Reshaping a minibinder against Vibrio protein VP0761

The target was the UPF0319 protein VP0761 from Vibrio parahaemolyticus serotype O3:K6. Its site combined a helical region near the end of the chain, rich in aromatic and methionine side chains, with a neighboring loop.

Target sequence: AQLTLQKELVPRVINGEFVYPEWISDNNSIELKDGENQLAVTVGQIVFEDGKRRKFDSQPLLLEFDAEKDAELSLTYKTFRTIEEAKAFELDPKVVLKDKNGKEVDFSMVQLRKGGLQGFRDYEREVADYNNAVNKQATKSSIAQSPAVTKTLKESFNELSREEQQEFMQWAMRNLK

Starting binder, 63 residues in three helices: SLNFEKMSEEEIRYLLRYMVEQGIKNGASAEEFAEVFRDYLTEEELEMLKELYREVEEEFFAQ

Here is the predicted structure of the unmutated complex.
Amino acid sequence: AQLTLQKELVPRVINGEFVYPEWISDNNSIELKDGENQLAVTVGQIVFEDGKRRKFDSQPLLLEFDAEKDAELSLTYKTFRTIEEAKAFELDPKVVLKDKNGKEVDFSMVQLRKGGLQGFRDYEREVADYNNAVNKQATKSSIAQSPAVTKTLKESFNELSREEQQEFMQWAMRNLK
Amino acid sequence: SLNFEKMSEEEIRYLLRYMVEQGIKNGASAEEFAEVFRDYLTEEELEMLKELYREVEEEFFAQ
């Protein structure tokens, strides 16, 4: 199966794996597996704020949908011009998934919201963390009663605020020989 | 929860490389990546960071 994305839609993670640039064809298409697929996508477009051009990068949208064998799907959204429209999109994001005949295909969607520096987001980890949280819910295991688990260095870093991540870079640049 | 002062040099280098790799994976240029830290780094430190970024970027895309 194949998915073609509108040019402003950037595939980040497909079925738990980082989407490498060479996996994306010239027409902004990626391979899907037959059956269930999970895709994290962001919107990247230029918007206007007070007459100036500003680069807008959305929170990732995590989609789950079925693809029939040899399906040719397309994912689109309504582009916008202003920062105000971008903010409205973030509050109530809308995307449309269609088959090759233009009929809408059902999907579920969640938005992965995170603070911190957006250019440093580890989308693979965020998707993995989401899937783990859903699995723990489904198994009904009592994670809240477990002793504190030692966090990895990556986990601790990703919990930092935007300012703390900037302060880490400052610390790193001054404390490495 | 992360205490920079208690981190080993190895841990600092690991996180620094991790941050750079995420910027590369997210499609930032060295300049776009460094701009995020303009108010936190000196001009010299920014140039060093951009050089590091480009080195890691070259490695990331090499086979």

All structures and changes in binding came from computation rather than experiment. Each round altered the working design, meaning the best binder so far. Residues numbered above 100 belong to the target, and the rest to the binder unless stated otherwise.

Round 1 made Phe4Tyr/Met7Leu/Tyr14Glu. In the binder's opening loop, Phe4 had touched target Glu167, Phe168 and Trp171, and Met7 had touched Phe168, while Tyr14 in the first helix lay against Leu153 and Lys154. The variant was predicted to engage the target about as tightly as the starting design, which was retained. Tyr4 kept the aromatic contacts, but Leu7 and Glu14 only grazed the target, apparently at little net cost.

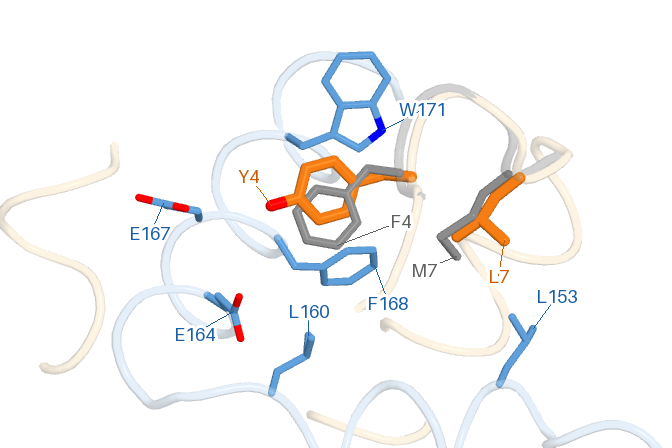
Phe4Tyr/Met7Leu near target Leu153, Phe168 and Trp171, with old side chains gray, new ones orange and target residues blue. Each close-up shows one of several predicted models, with close polar atoms joined by dashes; the description keeps to bonds found in a majority of the models.

Round 2 tried Glu5Lys/Val36Asp/Leu49Val. Loop residue Glu5 had rested on target Trp171, Val36 in the second helix on Leu117 with a backbone hydrogen bond to Gln166, and Leu49 in the third on Met169 and Met173. Predicted binding went up, and all three substitutions were carried forward. The new residues kept those partners, while binder Ile12 and Leu16 gained contact with Phe168, and Leu16 with Ala172. The first helix may have seated better, though no single substitution could be credited.

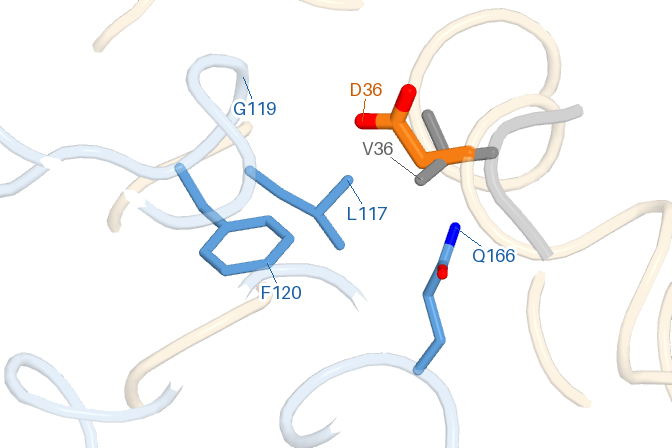
Val36Asp beside target Leu117, Phe120 and Gln166.

Round 3 introduced Met48Tyr in the third helix, where methionine had touched target Met173. The binder's modelled hold probably loosened, and the change was dropped. Tyr48 still met Met173, but binder Leu16 lost Phe168 and Ala172, and Val49 lost Met169, suggesting that the rigid ring disturbed packing elsewhere.

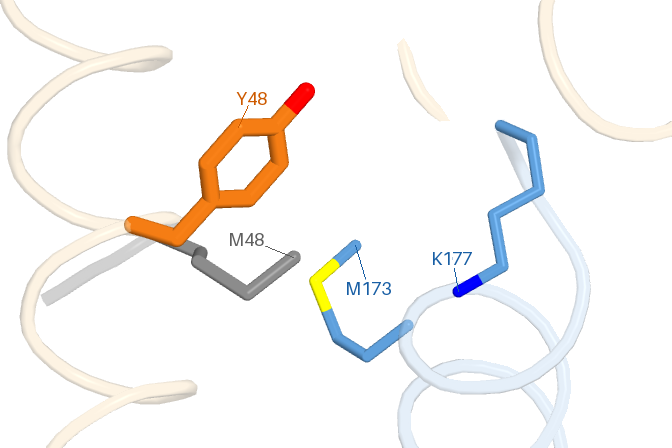
Met48Tyr with target Met173 and Lys177.

Round 4 combined Phe4Val/Gln22Val/Asp36Ser. Phe4 had lain against target Glu167, Phe168 and Trp171, Gln22 in the first helix against Phe120 and Asp122, and Asp36 against Leu117 and Gln166. Predicted affinity fell far below that of the working design. Val4 lost Glu167, Val22 added Arg121, Ser36 kept its partners, and binder Leu15 lost Phe157. Valine may suit a helix poorly, but these modest shifts did not explain so large a fall.

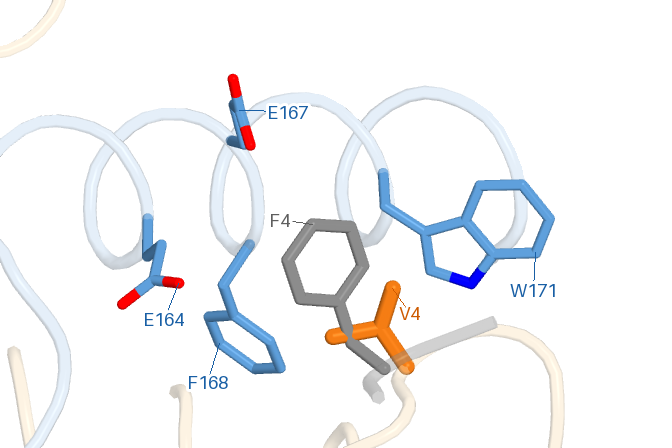
Phe4Val near target Glu167, Phe168 and Trp171.

Round 5 evaluated Thr42Trp, at a loop residue that had only brushed target Arg174. The result was a looser predicted binder than the working design. Tryptophan also merely brushed Arg174, and binder Leu16 lost Phe168 and Ala172, so the bulk may have shifted the interface without finding a pocket.

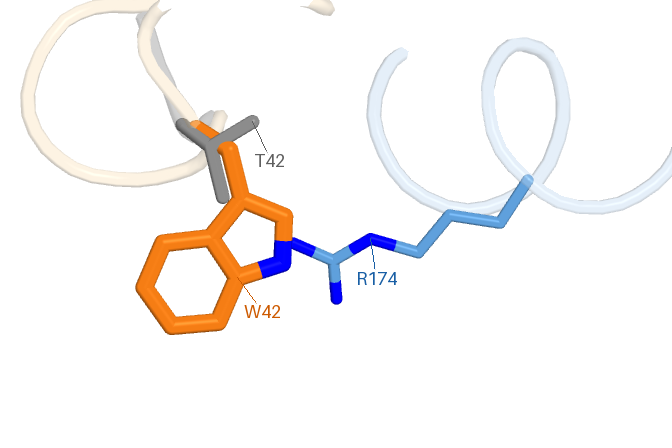
Thr42Trp beside target Arg174.

Round 6 made Tyr18Asn in the first helix. The tyrosine had hydrogen-bonded to target Asp122 and Asn158 and leaned on Lys154. The binder bearing asparagine was predicted to engage the target less tightly than the working design. Asn18 scarcely reached Lys154 and made neither bond, probably being too short to bridge the target's loop and helix.

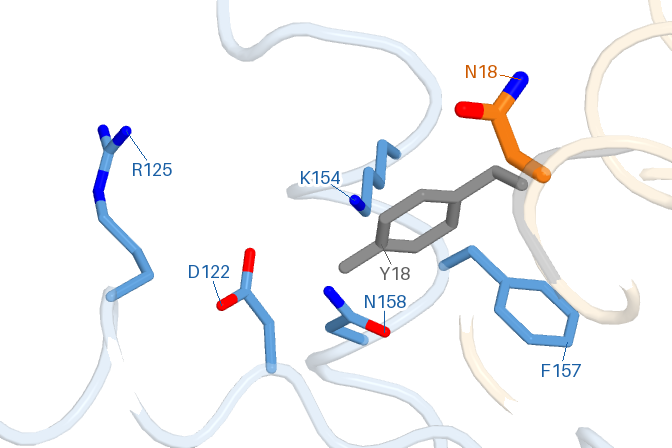
Tyr18Asn among target Asp122, Lys154 and Asn158.

Round 7 tested Glu9Leu, where the glutamate, early in the first helix, had touched target Leu176. Computed binding stayed about level, and the working design stood. Leu9 met the same partner, suggesting that added hydrophobicity offered little here.

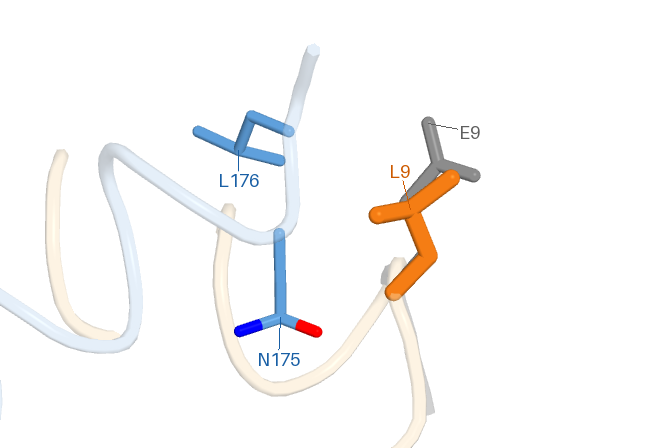
Glu9Leu with target Asn175 and Leu176.

Round 8 took Phe4Tyr alone, adding a hydroxyl to the ring that touched target Glu167, Phe168 and Trp171. The predicted hold was essentially unchanged, and Phe4 stayed. Tyr4 lost Glu167 but kept both aromatic partners, which seemed sufficient. Binder Asn26 also lost its backbone hydrogen bond to target Arg12.

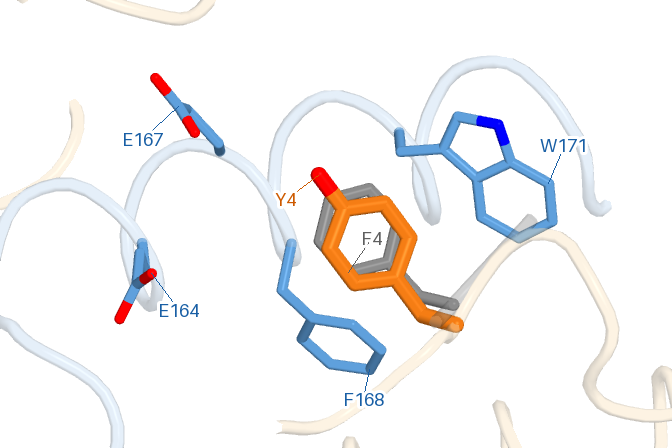
Phe4Tyr beside target Glu167, Phe168 and Trp171.

Round 9 brought in Lys5Ile/Asn26Asp/Phe33Tyr. Lys5 had touched target Trp171, and Phe33 in the second helix Phe120 and Met169. Asn26 in the first helix had hydrogen-bonded to target Arg12 and the backbone of Gly119 and Arg121. Predicted affinity decreased sharply from the working design, and the binder could not be placed reliably. Aspartate lacks asparagine's hydrogen bond donor, and tyrosine might have buried a hydroxyl among hydrophobic groups, but neither possible cause was isolated.

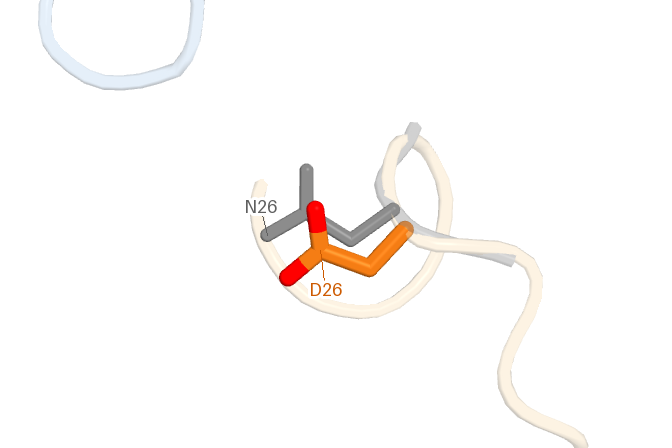
Asn26Asp, with the old binder overlaid on the new pose and no target residue near enough to draw.

Round 10 examined Tyr14Phe, removing the hydroxyl from the ring that lay on target Leu153 and Lys154. This gave a far looser predicted binder than the working design. Phe14 kept both contacts, and the bond lost between Asn26 and target Arg12 had also vanished harmlessly in round 8, so the contacts offered no explanation. Since glutamate was tolerated in round 1, this position may prefer a polar tip.

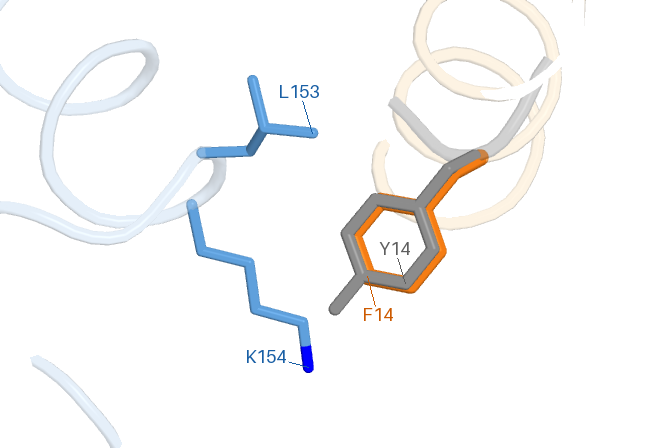
Tyr14Phe against target Leu153 and Lys154.

Round 11 made Phe4Leu/Gly23Phe/Tyr40Ser. Phe4 had touched target Glu167, Phe168 and Trp171, and Gly23 in the first helix had skimmed Gly119 and Phe120. Tyr40 in the second had touched Glu167 and hydrogen-bonded to Gln166. The variant was expected to bind about as tightly as the working design and was not adopted. Leu4 kept its partners and Phe23 settled against Leu117, Gly119 and Phe120, while Ser40 retained only a backbone bond to Gln170. Gains and losses may have cancelled.

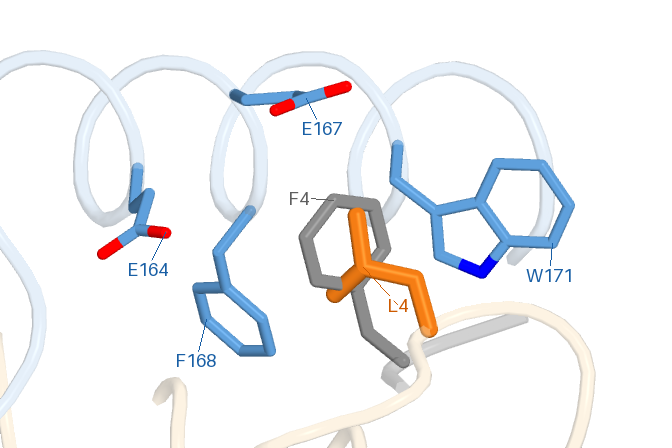
Phe4Leu near target Glu167, Phe168 and Trp171.

Round 12 tried Gln22Asn, shortening the amide that lay against target Phe120 and Asp122. Predicted binding rose, and the substitution entered the working design. Asn22 kept both contacts and added a hydrogen bond to the backbone of Phe120. The shorter side chain plausibly fitted its amide more neatly against the target loop.

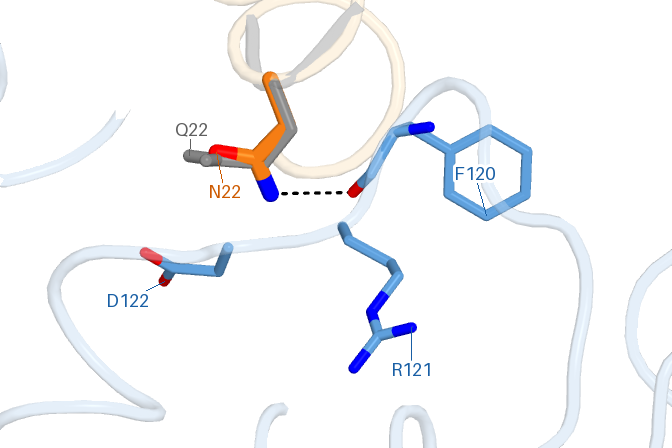
Gln22Asn beside target Phe120, Arg121 and Asp122.

Round 13 combined Phe4Tyr/Leu15Val/Met48Leu. Phe4 had sat on target Glu167, Phe168 and Trp171, Leu15 in the first helix on Leu153, Phe157 and Phe168, and Met48 on Met173. The modelled hold loosened slightly, and the set was left behind. Tyr4 kept its aromatic partners and Val15 all of leucine's, but Leu48 made no consistent contact, a possible source of the small cost.

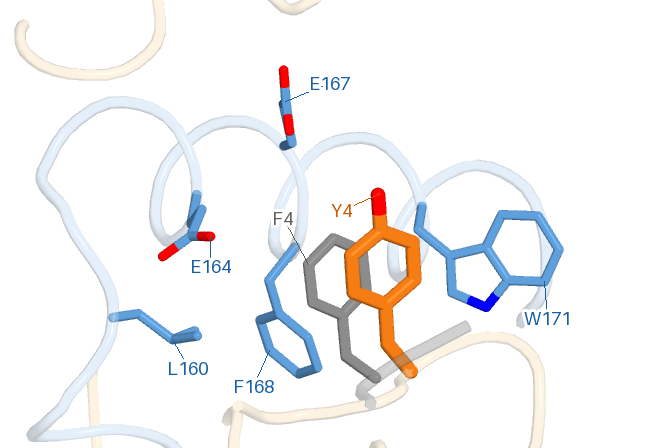
Phe4Tyr with target Leu160, Phe168 and Trp171.

Round 14 introduced Phe37Met in the second helix, where the ring had nestled among target Leu117, Phe120, Gln166 and Met169. Computed affinity decreased relative to the working design. Met37 reached only Phe120 and Met169, and neighboring Asp36 lost Leu117 and Gln166. The broad ring probably filled this junction better than a slender, flexible chain.

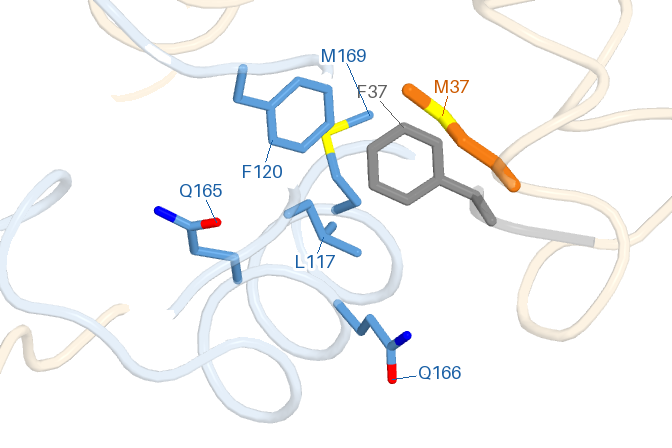
Phe37Met among target Leu117, Phe120, Gln166 and Met169.

Round 15 evaluated Phe4Ala, removing the ring that touched target Glu167, Phe168 and Trp171. The resulting binder was predicted to be about as tight as the working design, which was kept. Even alanine reached Phe168 and Trp171, implying that a large side chain added little here.

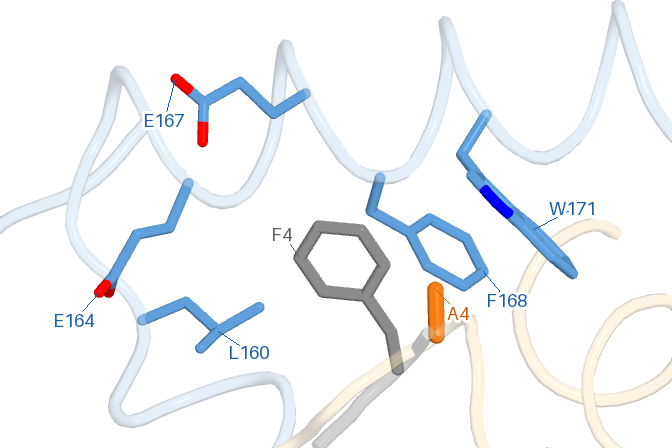
Phe4Ala near target Glu167, Phe168 and Trp171.

Round 16 made Lys5Glu, restoring the original residue where lysine had touched target Trp171. This binder was predicted to engage the target about as tightly as the working design, and Lys5 remained. Glu5 also touched Trp171, so charge here seemed unimportant. Asn22 lost its bond to Phe120, a caution against crediting that bond alone for round 12.

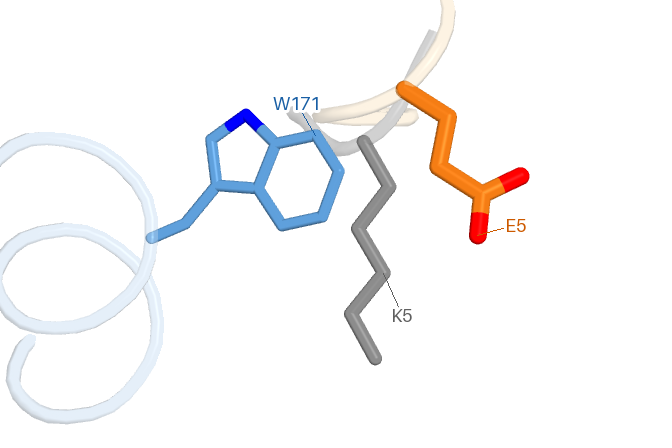
Lys5Glu beside target Trp171.

Round 17 tested Glu9Gln/Leu15Val/Met48Leu. Glu9 had touched target Leu176, Leu15 had met Leu153, Phe157 and Phe168, and Met48 had rested on Met173. Predicted binding went down, and nothing was kept. Those contacts persisted and Gln9 added hydrogen bonds to the backbone of Asn175 and Lys177, but binder Ile12 lost Phe168, Leu16 lost Met173 and Tyr40 lost Glu167. The lost packing may have outweighed the new bonds.

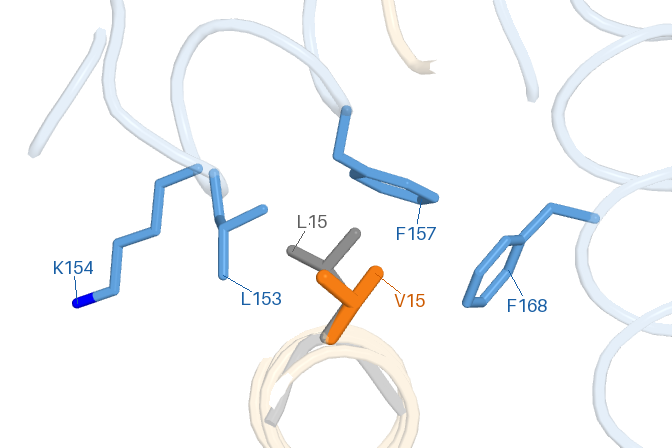
Leu15Val near target Leu153, Phe157 and Phe168.

Round 18 took Leu15Val alone, trimming the side chain that met target Leu153, Phe157 and Phe168. The predicted hold tightened slightly, and valine was carried forward. Val15 gave up Leu153 but kept both phenylalanines, perhaps fitting them more comfortably. This cast suspicion on Met48Leu, shared by rounds 13 and 17, although it was never tested alone.

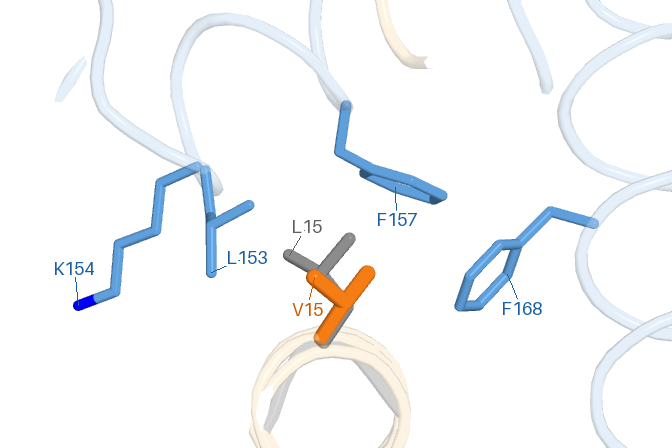
Leu15Val with target Leu153, Lys154, Phe157 and Phe168.

Round 19 tried Asn22Lys, replacing the amide that touched target Asp122 and bonded to the backbone of Phe120. Predicted affinity dropped far below that of the working design, and no dependable bound arrangement emerged. Despite the nearby negative charge, lysine may have been too long for this spot.

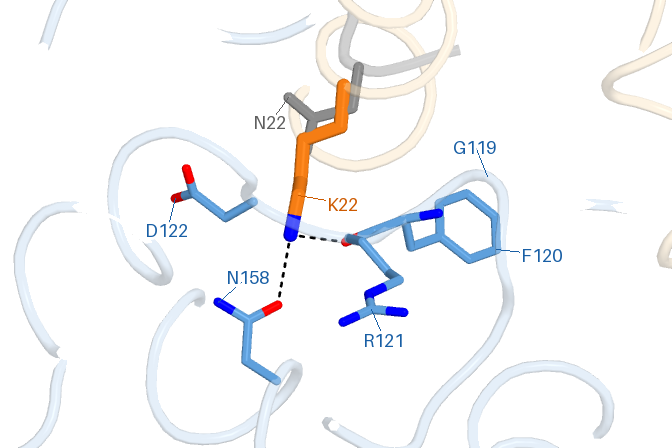
Asn22Lys near target Phe120, Arg121 and Asp122.

The best design came from round 18. It carried Glu5Lys/Leu15Val/Gln22Asn/Val36Asp/Leu49Val, had a confidently modelled interface and was predicted to bind far better than the start.

Final binder sequence: SLNFKKMSEEEIRYVLRYMVENGIKNGASAEEFAEDFRDYLTEEELEMVKELYREVEEEFFAQ

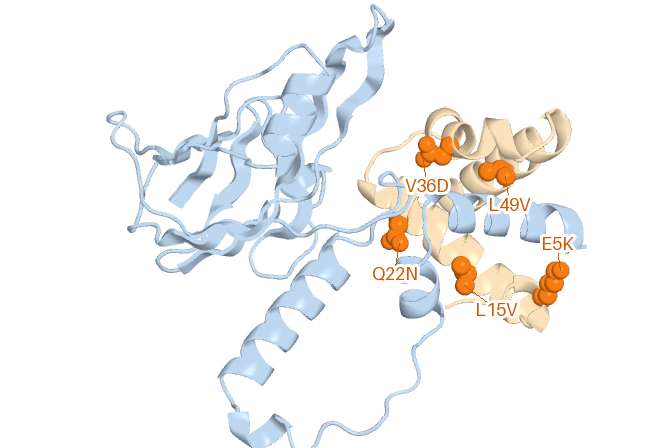
The final complex, with the target pale blue, the binder pale orange and side chains that differ from the start as orange spheres.

For this target, the predictions favored a hydrophobic face in which binder Ile12, Val15, Leu16 and Met19 covered target Phe157, Phe168, Met169 and Ala172. Phe33 and Phe37 joined Phe120 to Met169, with a ring preferred to methionine at 37, and flexible Met48 appeared to suit Met173. Along the target loop, they favored polar groups of suitable reach: tyrosine at 18, asparagine at 22 and, less certainly, asparagine at 26. Asp36 and Val49 were supported only as part of a set, while positions 4, 5 and 9 tolerated change.

The predictions argued against shortening Tyr18, placing lysine at 22 or phenylalanine at 14, and adding a bulky ring at 42 or, probably, 48. Overall, they favored small adjustments of fit that preserved both the hydrophobic face and the polar contacts with the target loop.